# A nanobody against a thioredoxin family protein

The surface at stake lies on a thioredoxin family protein from Pseudomonadota, where two helices meet neighboring strands and loops. The binder is a 120-residue nanobody. Every structure here is a prediction, and every verdict on binding is computed from those structures rather than measured.

Target sequence: MEIKVLGTGCAKCKATADLIAQVAAEAGKPVEIVKIEEMRQIVGYGVMTTPAVVVGEKVVHKGAVPSRDQVLVWLQEEA

Starting nanobody: QVQLQESGGGLVQPGGSLRLSCAASGSISKILLEGWYRQTPGNQRELVATIYFNGNTEYADSLKGRFTISRENAENTVYLQMNSLKPEDTAIYYCKYLIKIRRGHGRDYWGQGTQVTVSS

Folding the sequences together gives this model.
């Protein structure tokens, strides 16, 4: 399962990637986290606020660090 | 609307066993996890055990080997088997369900709590 974290390397972007990795490990769900940091690519997803999270081809979250519950929902939905 | 019904608590002697259960009813779409937490006066709730949507389980380190979480799929019921109980296990035990309410969103539901008392 691939999850993209969109953002220019800010603290919230790192915290988002770290949280996704932590929740996935706790749930025993293997994930590949891909950081998208180039602004051209970020805008290409139609996102103007970061951090943003993409699962499959869909932006599922933007503008803040997600909650653990939100991450778990995303892991379940793309499994 | 989701309703949780906890049962199985009570008074037990040290070394004894109890089995807690928590049944969910109402409009239940997809259960993402079930969990058990406990709380003593003056302290925050602490995680005891979790069972995830894929069946994976997680336990608080100090309780591993004595407590077992399990799920009955047909009845939307989660259990906590507590063995070798000690006085320090005395607490109010709460069940929690995380249930999907729409795409990308889940909601926590908490039971009312059931008292477990371990004393001679």
């Amino acid at each position: 399962m691939e999850i993209k974290v969109l953002g220019t390397g800010c603290a919230k972007c790192k915290a988002t990637a770290d949280l996704i990795a932590q929740v996935a490990a706790e749930a025993g769900k293997p994930v590949e986290i891909v950081k998208i940091e180039e602004m051209r690519q970020i805008v290409g997803y139609g996102v103007m606020t970061t951090p943003a999270v993409v699962v499959g081809e869909k932006v599922v979250h933007k503008g803040a660090v997600p909650s653990r519950d939100q991450v778990l929902v995303w892991l379940q939905e793309e499994a | 609307q989701v309703q949780l019904q906890e049962s199985g608590g009570g008074l037990v002697q040290p070394g004894g066993s109890l089995r807690l259960s928590c049944a969910a009813s109402g409009s239940i779409s997809k259960i993402l996890l079930e969990g058990w937490y406990r709380q003593t006066p003056g302290n925050q709730r602490e995680l005891v055990a979790t069972i995830y949507f894929n069946g994976n389980t997680e336990y608080a380190d100090s309780l591993k080997g004595r407590f077992t979480i399990s799920r009955e799929n047909a009845e939307n019921t989660v259990y906590l088997q507590m063995n070798s109980l000690k006085p320090e296990d005395t607490a109010i035990y709460y069940c929690k369900y995380l249930i999907k309410i729409r795409r990308g969103h889940g909601r926590d539901y908490w039971g009312q709590g059931t008292q477990v008392t371990v004393s001679s």

Residues are numbered sequentially along each chain, not by an antibody scheme. All mutations are in the nanobody, and each mutant is compared with the running best. At first that is the starting design, which the prediction cannot place reliably on the target.

## CDR2 and CDR3

What does N56F do in CDR2? The mutant is predicted to bind more weakly. An aromatic ring replaces a small polar amide, but neither version docks convincingly, so contacts offer no explanation.

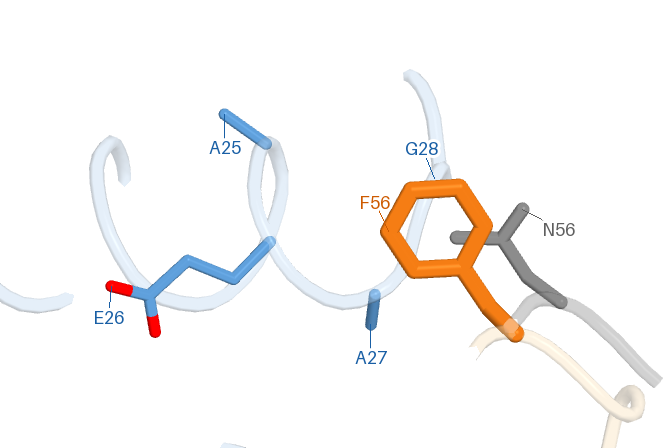
N56F near target A25, E26, A27 and G28, with the old side chain gray, the new one orange and target residues blue. Dashes in these pictures mark polar contacts in a single prediction; the text goes by what most predictions agree on, which may be fewer bonds.

How does L98F fare in CDR3? It is predicted to be neutral. The ring is modelled against target D69, L72 and V73, whereas the leucine had no dependable placement. The mutation is not kept.

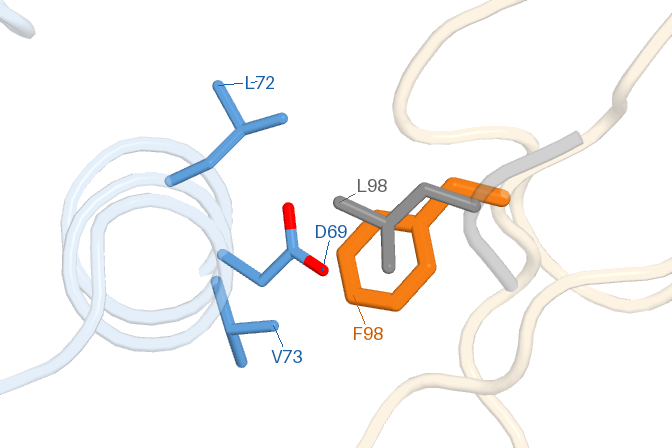
L98F beside target D69, L72 and V73.

What happens with Y52W in CDR2? It comes out behind in the prediction. Tryptophan adds bulk and lacks the hydroxyl, but with both complexes uncertain, the cause is unclear.

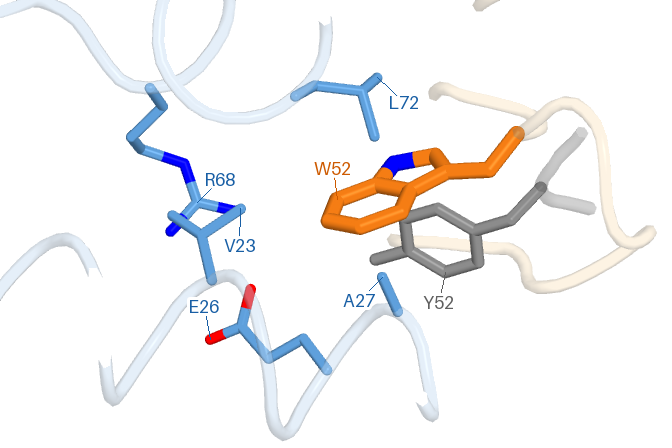
Y52W near target V23, E26, A27, R68 and L72.

And G104I in CDR3? This mutant scores below the starting design. Isoleucine restricts a backbone that glycine leaves flexible, though there is no trustworthy pose in which to check that idea.

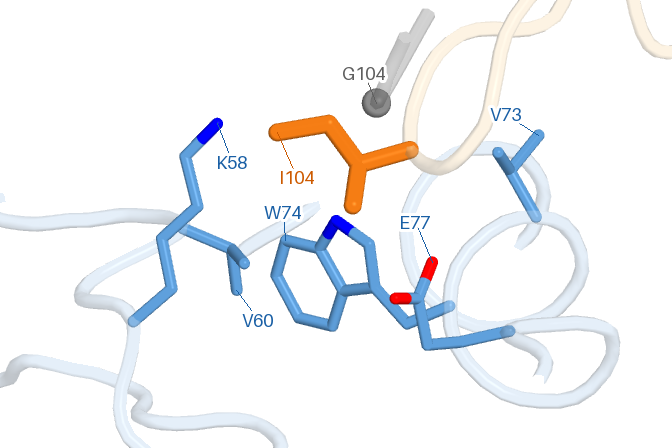
G104I near target K58, V60, V73, W74 and E77.

## The rim and the helices

What follows from reversing a CDR2 charge with E58R? The mutant is predicted to bind more tightly and becomes the running best. The nanobody now settles into a defined pose, with R58 forming a salt bridge to target E26. It also rests against target R68, despite their shared positive charge. The old glutamate may have been repelled by E26.

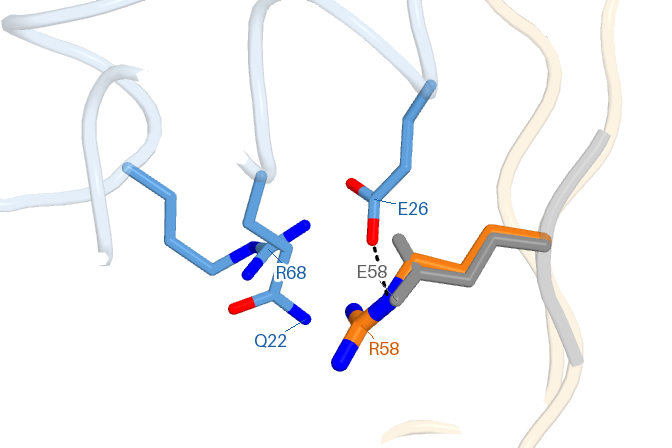
E58R with target Q22, E26 and R68, the old binder laid onto the new pose.

Does R103K in CDR3 matter? The prediction is essentially unchanged. Arginine made a salt bridge with target E77, which lysine only grazes, so that bridge seems dispensable. R103 stays.

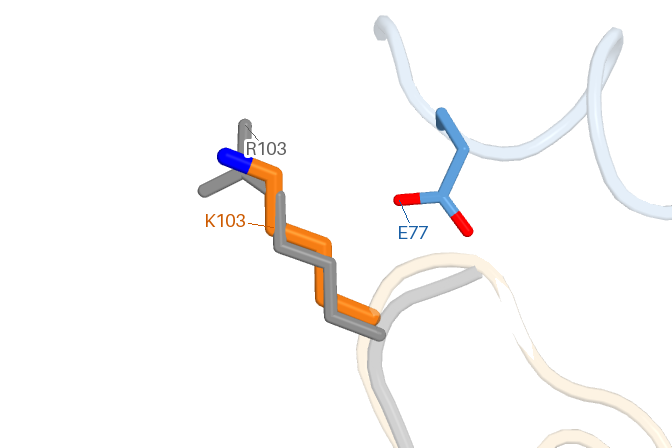
R103K beside target E77.

How does Y52H compare? It is predicted to be strongly deleterious. Y52 hydrogen-bonds to target E26 and R68 and lies against E26, A27 and L72, while the histidine mutant has no reliable pose. Since tryptophan also fell behind, the site probably needs tyrosine's particular reach and hydroxyl more than just an aromatic ring.

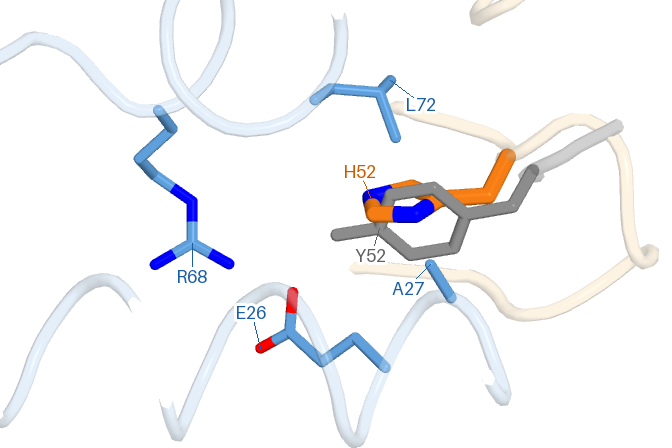
Y52H with target E26, A27, R68 and L72.

What about G106I in CDR3? It scores far below the running best. The glycine only brushes target V73, and with isoleucine the complex becomes uncertain. There may be no room for a side chain, or the loop may need glycine's flexibility.

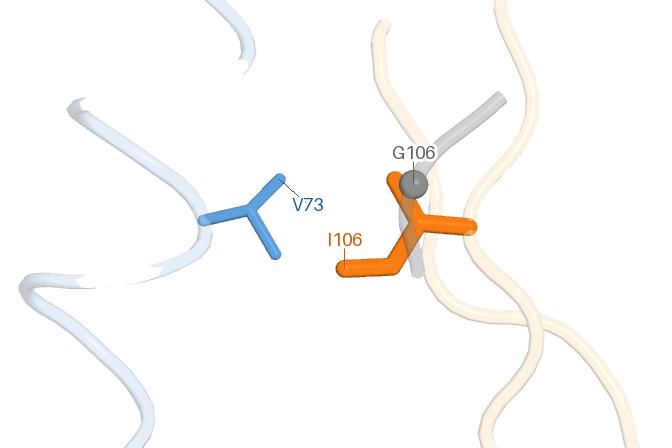
G106I near target V73, the variant laid onto the earlier design's pose.

Where does R58I land? It comes out about level in the prediction, and R58 is retained. Isoleucine hardly reaches target E26, losing the salt bridge but also the like charge beside R68. Binder K30 gains contact with target Q76, and binder F53 with L72 and L75, while the Y52 hydrogen bond to E26 and the K96 salt bridge to D69 disappear. The earlier gain may therefore owe more to removing glutamate than to adding arginine.

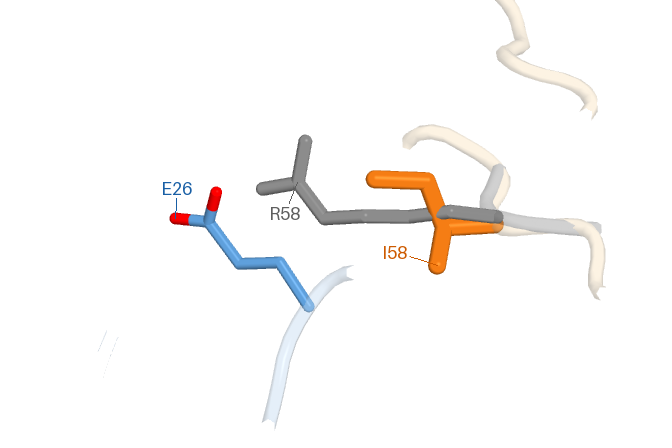
R58I beside target E26, the old binder laid onto the new pose.

What is the effect of N56I? Binding is predicted to be weaker. N56 hydrogen-bonds to the backbone of target E26, which an isoleucine side chain cannot do, and the mutant loses its defined pose. Phenylalanine has the same limitation.

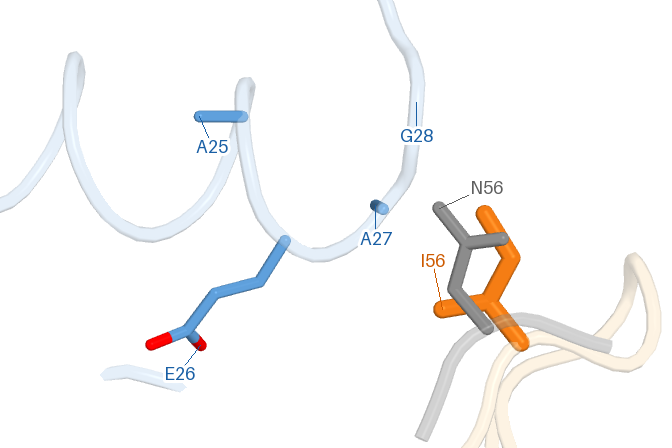
N56I near target A25, E26, A27 and G28.

How does the nanobody respond to L98R? It falls far behind in the prediction. L98 rests on target D69, yet offering that acid a positive partner leaves no credible complex. With phenylalanine tolerated earlier, the likely preference is for a nonpolar side chain next to target L72 and V73.

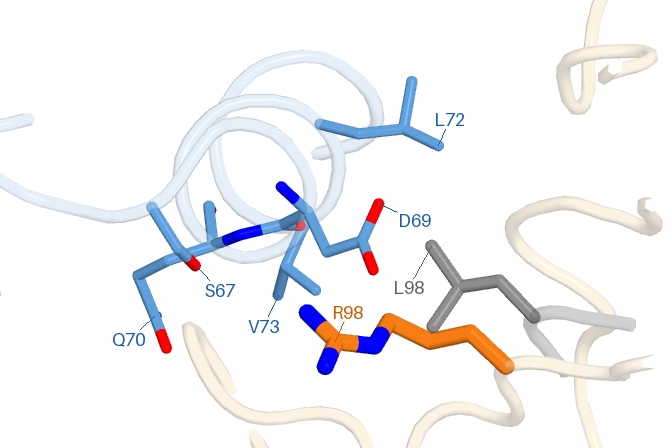
L98R near target S67, D69, Q70, L72 and V73.

What does N56R bring? It is predicted to be neutral and is set aside. Arginine keeps the hydrogen bond to the target's E26 backbone and adds contact with A27 and G28. Binder K30, F53 and K100 also pick up contacts with target Q76, L72 and E77, respectively, to no net benefit. All the variants at 56 fit a need for a hydrogen-bond donor.

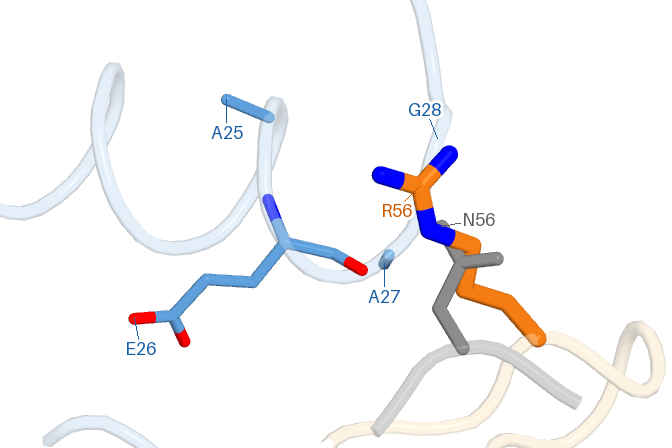
N56R with target A25, E26, A27 and G28.

## The CDR3 loop

How does G104L turn out? The mutant is predicted to bind much more tightly and takes over as the running best. Glycine offered only a backbone hydrogen bond to target E77. Leucine keeps it and nestles against V55, V60, W74 and E77, while binder L98 gains contact with target V73. Covering this largely hydrophobic patch probably explains the gain. Isoleucine, which branches closer to the backbone, may fit less well, but it was tried before E58R, so shape and background cannot be separated.

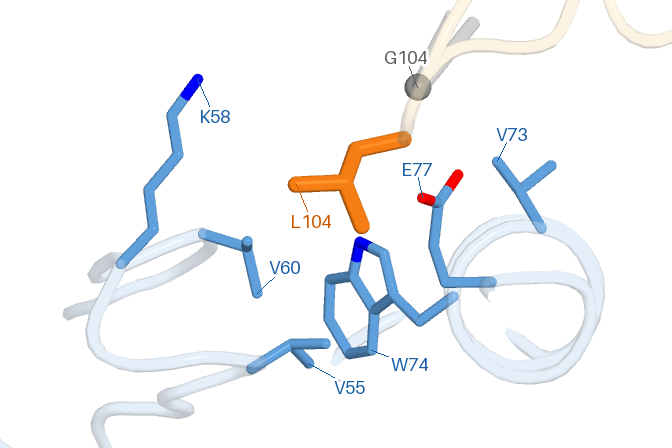
G104L with target V55, K58, V60, V73, W74 and E77.

## The target's C-terminal helix

What comes of L32I in CDR1? It scores above the running best and is carried forward. Both side chains touch target L72, V73 and Q76, so the difference may lie in how they position their neighbors. Binder F53 gains contact with target L72 and L75, although K30 loses a hydrogen bond to Q76 and R103 loses its contact and salt bridge with E77.

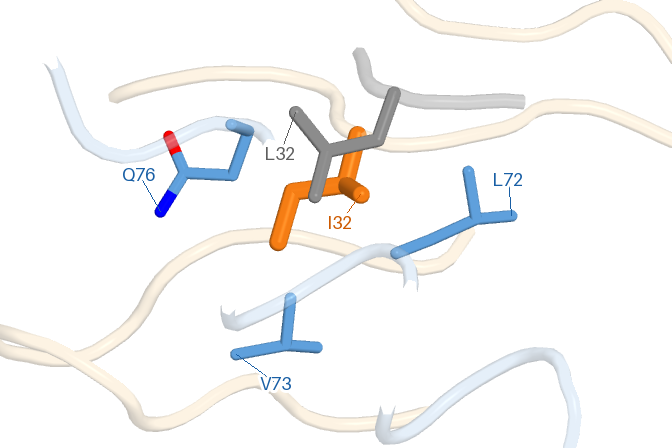
L32I against target L72, V73 and Q76.

Does K100L in CDR3 change the outlook? Predicted binding stays about the same, and K100 remains. A salt bridge with target E77 gives way to packing on Q76. Binder R103 bridges to E77 instead, and N54 gains a hydrogen bond to the target's E26 backbone. However, F53 leaves L72 and L75, and L104 loses its backbone bond to E77. These changes appear to cancel.

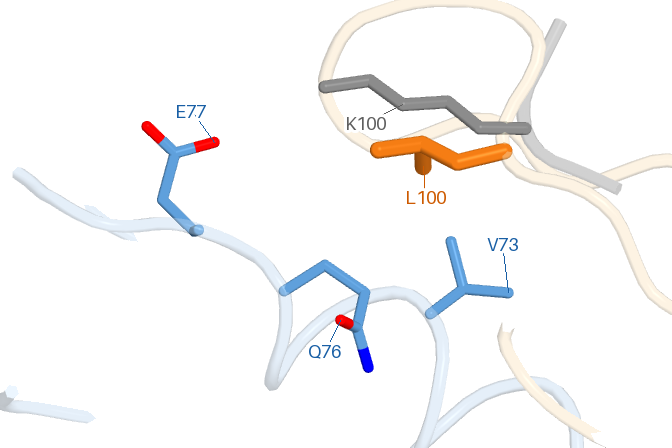
K100L with target V73, Q76 and E77.

What is the result of I32W? It is predicted to be strongly deleterious. Isoleucine sat against target L72, V73 and Q76, whereas the tryptophan mutant cannot be placed with confidence. Its double ring is probably too large for the space.

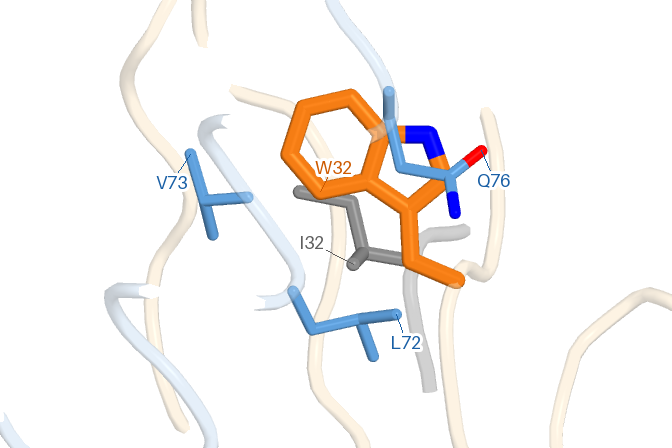
I32W near target L72, V73 and Q76.

How does I32Y perform? It comes out behind in the prediction. Tyrosine still touches target V73 and Q76 but loses L72, and binder F53 parts from A27, L72 and L75. R103 regains its salt bridge with E77, without making up the deficit. Position 32 seems to favor a compact aliphatic side chain.

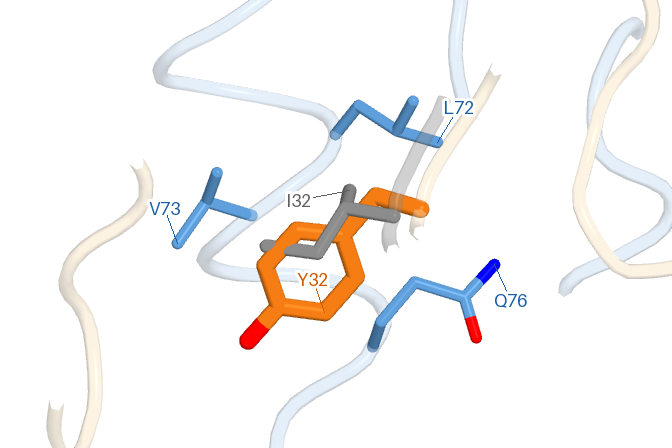
I32Y with target L72, V73 and Q76.

## The interface as a whole

The best design overall combines E58R, G104L and L32I. It is predicted to bind far more tightly than the start, with a moderately confident interface.

Final nanobody: QVQLQESGGGLVQPGGSLRLSCAASGSISKIILEGWYRQTPGNQRELVATIYFNGNTRYADSLKGRFTISRENAENTVYLQMNSLKPEDTAIYYCKYLIKIRRLHGRDYWGQGTQVTVSS

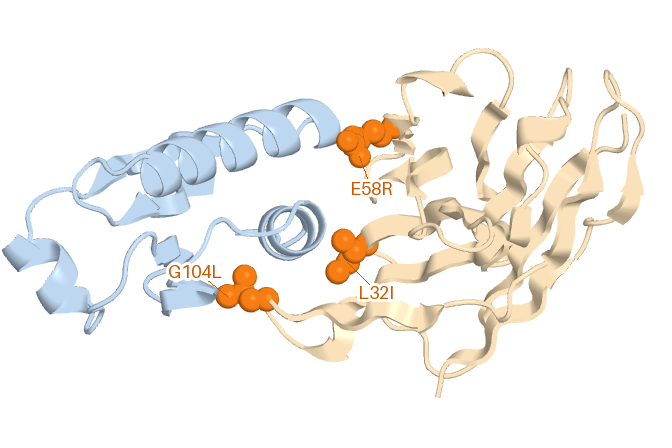
The final complex, with the target pale blue, the binder pale orange and side chains that differ from the start as orange spheres.

The predictions favor a hydrophobic center: leucine at binder position 104 against target V55, V60 and W74, isoleucine at 32 against L72, V73 and Q76, and a nonpolar residue at 98 beside D69 and V73. Binder F53 adds packing on target A27, L72, L75 and Q76, though it was never varied.

Around target E26, they favor tyrosine at binder position 52, a hydrogen-bond donor at 56, and arginine or isoleucine over glutamate at 58. R58 no longer bridges to E26 in the final model, again suggesting that losing the acid matters most. Binder K96 and K100 pair with target D69 and E77, but individual salt bridges to E77 appear replaceable.

The predictions argue against aromatic bulk at binder position 32, histidine or tryptophan at 52, nonpolar side chains at 56, arginine at 98, and isoleucine in place of glycine at 106.